Mutating a minibinder against a Thiothrix Bro-N domain protein

The surface that this binder covered, on a Bro-N domain-containing protein from Thiothrix, consisted of an exposed strand edge and a neighboring helix. Hydrophobic side chains lay between the two, bordered by arginines and lysines. The structures and outcomes here were all computed rather than measured, so every effect on binding is a prediction.

Target sequence: MAAAPAQIQIRYIQEEDRILMRINTVASEEFRFWLTRRFLMRLWPVLQDALMSSPAVKQHSDYSSRQAIVAFEHERAQSKAAFNNPFRDADHLPLGTDPLLVVKAGFRHKENGALQIAFKDNHDKGVDLNLSNELLHLLCKLLDDAAQQSDWKMTALLPNITETASPVAAHQLN

Starting binder, 74 residues: MRFYELKEKDKEKIKIAQEIFKKLFPENSEKTVKGILVEPYAIQFYTEDGLFMEDFQDKEEYKEIAKELLKIIN

The two are predicted to dock like this:
Amino acid sequence: MAAAPAQIQIRYIQEEDRILMRINTVASEEFRFWLTRRFLMRLWPVLQDALMSSPAVKQHSDYSSRQAIVAFEHERAQSKAAFNNPFRDADHLPLGTDPLLVVKAGFRHKENGALQIAFKDNHDKGVDLNLSNELLHLLCKLLDDAAQQSDWKMTALLPNITETASPVAAHQLN
Amino acid sequence: MRFYELKEKDKEKIKIAQEIFKKLFPENSEKTVKGILVEPYAIQFYTEDGLFMEDFQDKEEYKEIAKELLKIIN
Repeated sequence: MAAAPAQIQIRYIQEEDRILMRINTVASEEFRFWLTRRFLMRLWPVLQDALMSSPAVKQHSDYSSRQAIVAFEHERAQSKAAFNNPFRDADHLPLGTDPLLVVKAGFRHKENGALQIAFKDNHDKGVDLNLSNELLHLLCKLLDDAAQQSDWKMTALLPNITETASPVAAHQLN
Repeated sequence: MRFYELKEKDKEKIKIAQEIFKKLFPENSEKTVKGILVEPYAIQFYTEDGLFMEDFQDKEEYKEIAKELLKIIN
């Protein structure tokens, strides 16, 4: 049974050198995960591919159209996000109070454009999450923001789509 | 990094890949593995509908599994 997230909070925790991901539901449940730099580096290209795999993006065969649609979806998702809502503490922590160290992930594309993501530790303890395309964009935005607070030097999840499509844009960024 | 696409004609390679996938991702054991990516201490399985990955914390477990998977690729 997959959970539908209500709020997501993602923070870089300097003393742990890890990203803390907290996800709650409307049923007042909360799941807590640690993401290491090493794991996030493996996850990064998978997330980038997932953003490029939405039904609207896949209807186009050329890269420039697909890139433009992903950028539009990302801007739309950000404009609709309620980033100023405080993260609500949950009554119930089904996976416990200590965050699980994520070492396994599964990604399944659903026909309605949603993505199901499983996050699990080394004992197969974890949760399946149903993410709409908009919520996937939010997750990626929050991960990107948290990684930028570190010295991990990871590239942006939507890396310079306009730059790679235009030599003029690359020149202007010197 | 070594991505390997499993061809339907390679039934023995598919059997080995499916057995390893079933061990690592038992809740998804009915899915057909289409591809494998072996990285330092990490393995990804590509299926008909998705992707499943593990970052190994136990170096000996990784070495045993990677050795079996690399036989398929080579």

The binder's third strand paired with the target's edge, with backbone hydrogen bonds from binder L51, M53 and D55 to target F107, A105 and V103. The starting design served as the first lead, and each mutant was made from whichever design then led.

D49E+E54R+Q57R, when compared with the current lead, produced looser predicted binding. Binder E54, on the third strand, had formed a salt bridge with target K104. Arginine put a like charge there instead, although it hydrogen bonded to target N122. In the loops, binder R57 approached target R18 and R38, and position 49 lost its backbone hydrogen bond with target H109. Repulsion from a basic surface was a plausible cause, but no mutation was tested alone.

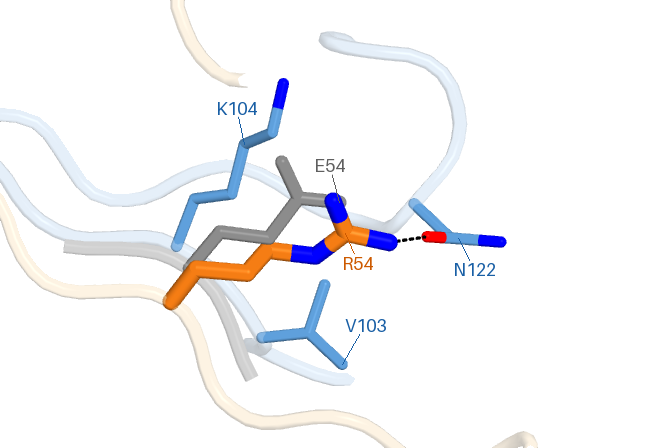
Binder E54R near target V103, K104 and N122, with the old side chain gray, the new one orange and target residues blue. The close-ups each come from a single predicted structure, whose polar contacts are dashed; the text follows the consensus of the predictions, so the two can differ.

As a variant of the current lead, Y41F+D49T was predicted to be a weaker binder. Binder loop residue 41 kept its backbone hydrogen bond to target R38 and added packing against it. T49, however, only grazed the target strand and lacked the bond to target H109, a loss that may have outweighed the added packing.

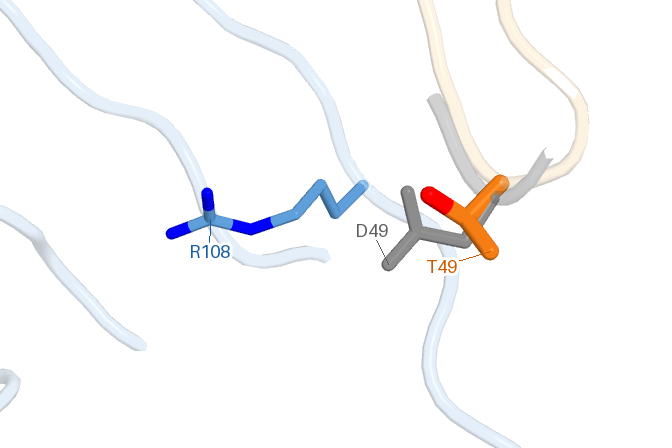
Binder D49T beside target R108.

With G50L+F52Q, affinity was expected to fall sharply. Leucine gave the third strand a side chain against target F107 and R108. But binder F52 had rested on target G106 and R108, while glutamine hardly reached the target, and the bond to target H109 disappeared again. A glycine leaves backbone exposed for a flat ring to cover, so losing that ring probably mattered.

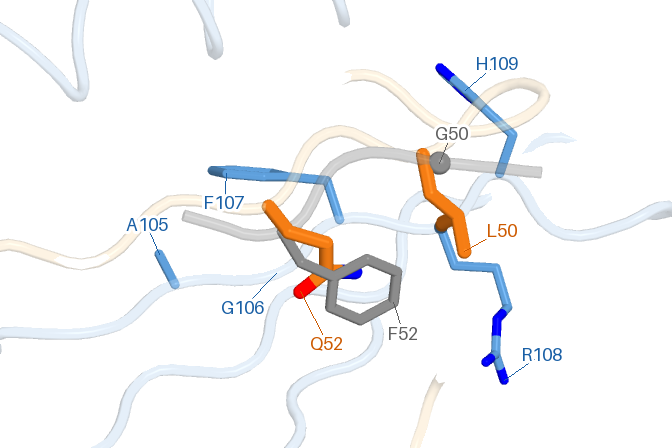
Binder G50L and F52Q along target A105 to H109.

A42Y+E54D produced modeled binding about equivalent to the current lead's and was not kept. On the binder's second strand, tyrosine lay against target R42 as alanine had. The shorter D54 still touched target K104 but lost the salt bridge, suggesting that this charge pair was dispensable.

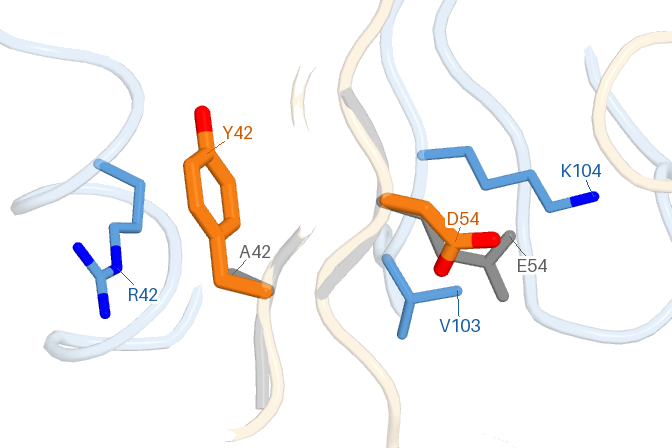
Binder A42Y and E54D with target R42, V103 and K104, the old binder overlaid on the new pose.

G50M+E54Y was a stronger binder in the prediction and became the current lead. Where glycine had offered almost nothing, the flexible M50 spread across target G106, F107 and R108. Binder Y54 gave up the salt bridge but lay against target K104, whose long aliphatic stem can suit an aromatic ring. Added nonpolar contact may explain the gain, which came despite loss of the bond to target H109.

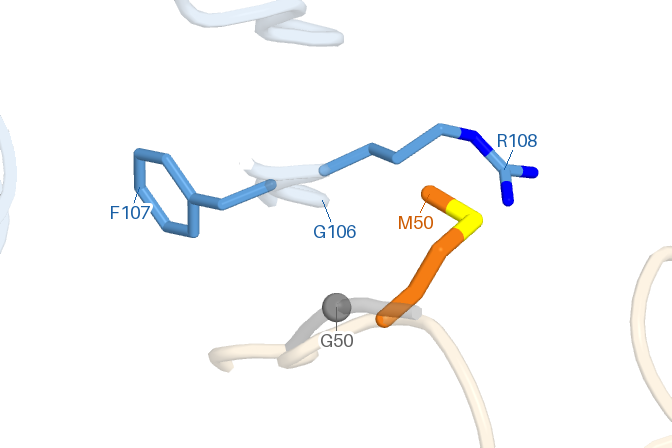
Binder G50M with target G106, F107 and R108.

With R2E+F52D, predicted affinity dropped steeply. Binder position 2 had no lasting target contact in either form. Aspartate at 52 gave up the ring's packing on target G106, binder M50 lost its hold on target G106 and F107, and binder D49 lost a salt bridge it had by then formed with target R108. This again pointed to F52 as a support for the whole patch.

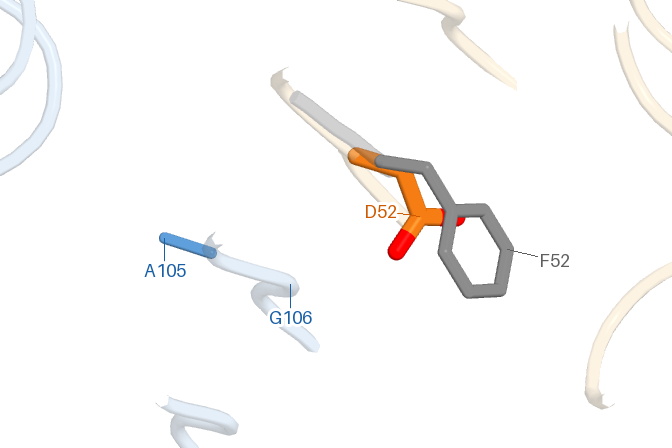
Binder F52D opposite target A105 and G106.

E39D+D55F, set against the current lead, gave equivalent computed binding, and the lead stood. The shorter acid on the binder's first strand still paired with target R42. Binder F55 exchanged a salt bridge with target R38 for packing against target R38, F39 and R42, while binder M53 lost contact with target F39. Gains and losses may have canceled.

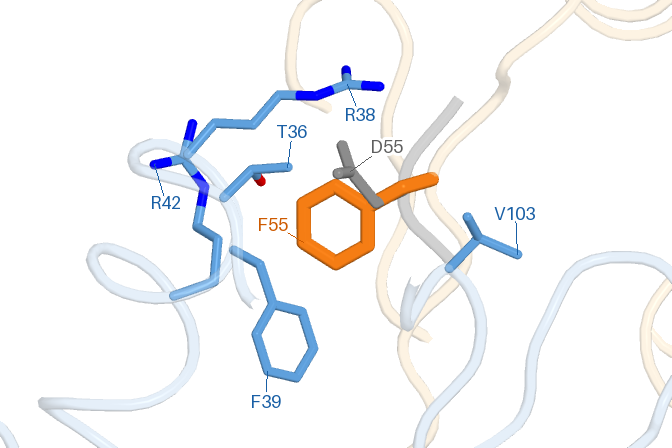
Binder D55F among target T36, R38, F39, R42 and V103.

E27G+N74Q was modeled as an equally effective binder and was set aside. Glycine removed a binder loop's salt bridge with target K120, but also its close approach to the like charge of target D124, perhaps an even trade. The binder's terminal residue made no stable contact before or after.

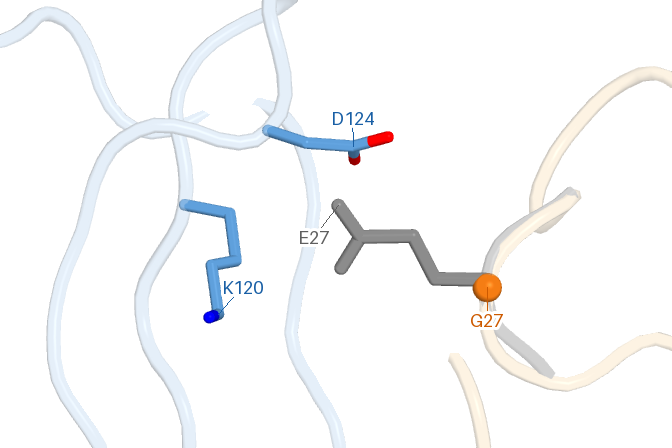
Binder E27G near target K120 and D124.

With Q18N+Q44F, affinity was predicted to increase, and this mutant became the current lead. Position 18, in the binder's first helix, stayed out of the interface. On the second strand, Q44 had only brushed target R42, whereas phenylalanine pressed against it and against P167 near the target's C terminus. The ring was thus the likelier contributor, even though binder E39 lost its salt bridge with target R42.

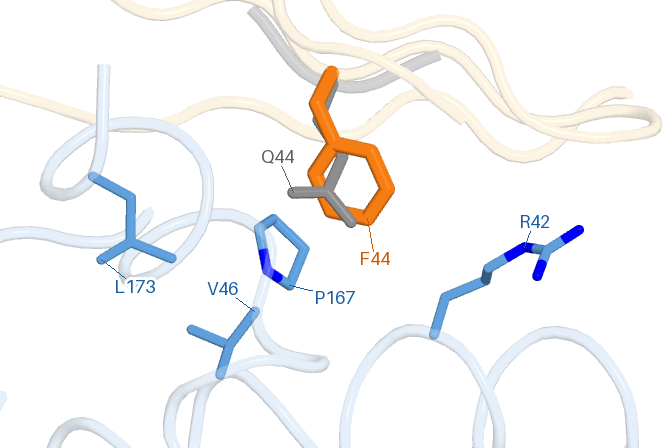
Binder Q44F with target R42, V46, P167 and L173.

Y41F+F44T+L51R produced looser modeled binding than the current lead. Binder F41 traded packing on target R38 for a backbone hydrogen bond, and T44 replaced the ring's packing with a hydrogen bond to target R42. Binder R51 kept its strand pairing and formed a salt bridge with the target's D49, but no longer packed against target F107. New polar contacts apparently did not repay the lost hydrophobic ones.

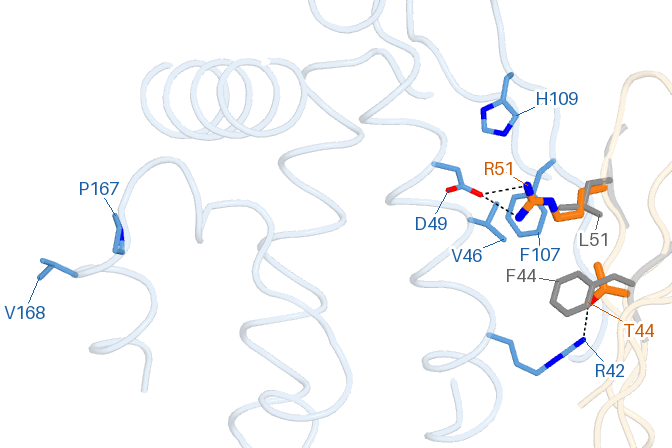
Binder F44T and L51R with target residues including R42, V46, D49, F107 and P167.

As a variant of the current lead, F3Y+Y41N+M50V was predicted to bind about as well and was not carried forward. Binder position 3 lost contact with target H171, while N41 still leaned on target R38. V50 covered target G106 and R108 but not F107, which binder M53 picked up. A smaller hydrophobic residue therefore seemed adequate at 50.

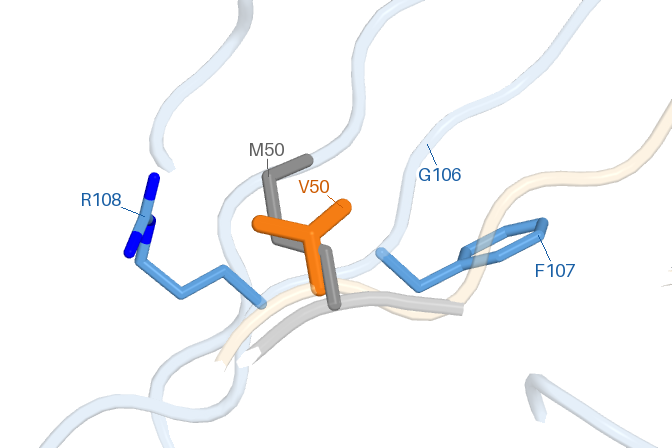
Binder M50V beside target G106, F107 and R108.

With K31T+F44L+D49E, affinity was expected to decrease. T31 removed a binder loop charge that had sat near target R108, and E49 preserved the salt bridge to that arginine. Binder L44, however, lost the contacts with target R42 and P167. Hydrophobicity alone may not replace a ring's reach and flat face, although a cost from the other mutations could not be excluded.

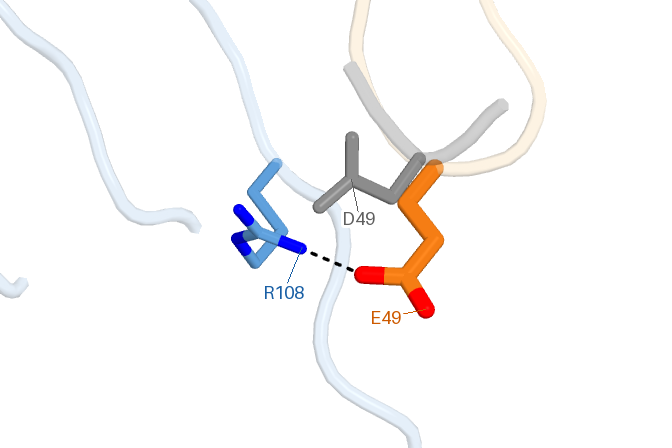
Binder D49E next to target R108.

Y46K+Y54F+D55V produced tighter predicted binding and became the current lead. On the second strand, K46 gave up tyrosine's contacts with target P167 and H171, while F54 stayed against target K104. V55 lost the salt bridge with target R38, but nestled against target R38, F39 and R42 and kept its backbone bond to target V103. Binder E39 also regained its salt bridge with target R42. Valine's compact, strand-favoring shape may have helped, though its share was not isolated.

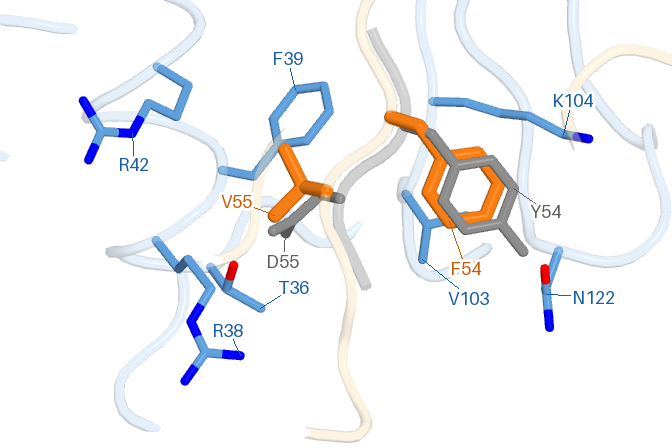
Binder Y54F and D55V with target residues including R38, F39, R42, V103 and K104.

K15E+E27D+E68K was an equally effective binder by prediction, so the lead was unchanged. Binder helix positions 15 and 68 never engaged the target steadily. D27 lost the salt bridge with target K120 while remaining near target D124, another sign that this bridge counted for little.

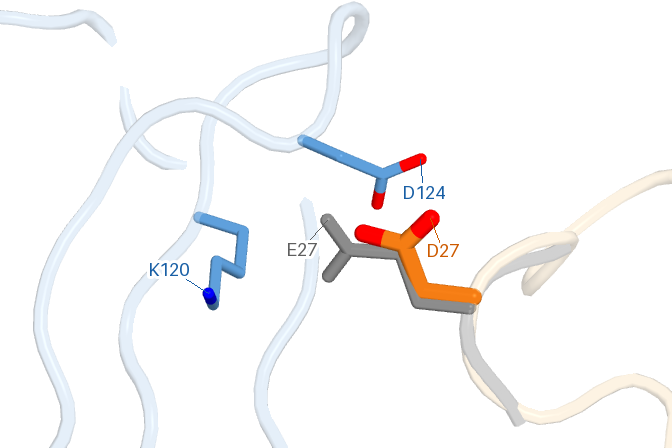
Binder E27D with target K120 and D124.

With M50R+L51Y, computed affinity fell greatly. The binder adopted a different pose, with R50 forming a salt bridge to target D128 and Y51 pairing with the backbone of target G126 and D128 instead of F107. Replacing both hydrophobic residues probably undid the original fit, and the new contacts belonged to a less favorable arrangement.

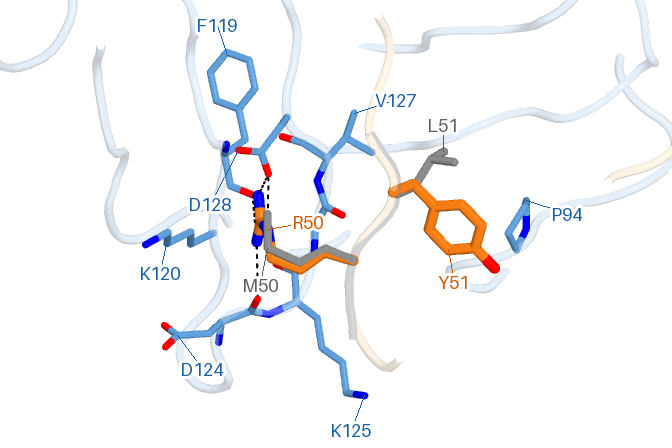
Binder M50R and L51Y with target P94, F119, K120 and D124 to D128, the old binder overlaid on the new pose.

The best design carried Q18N+Q44F+Y46K+G50M+E54F+D55V. It was predicted to bind far better than the start, with a confidently modeled interface.

Final binder: MRFYELKEKDKEKIKIANEIFKKLFPENSEKTVKGILVEPYAIFFKTEDMLFMFVFQDKEEYKEIAKELLKIIN

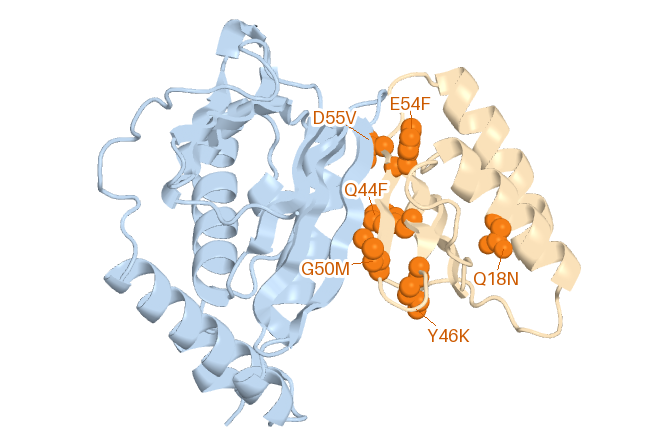
The final complex, with the target pale blue, the binder pale orange and side chains that differ from the start as orange spheres.

The predictions favored a binder whose third strand paired with the target's edge through positions 51, 53 and 55 and presented hydrophobic side chains. That meant methionine or valine at 50, leucine at 51, phenylalanine at 52, an aromatic ring at 54 and valine at 55, alongside M53, which was never varied. They also favored phenylalanine at binder position 44 and keeping aspartate at 49, whereas the salt bridges from binder positions 27, 54 and 55 appeared expendable. Because mutations came in groups, these preferences remained inferences. The changes to avoid were polar replacements for binder F52, smaller replacements for F44, and arginine on the pairing strand facing this basic surface.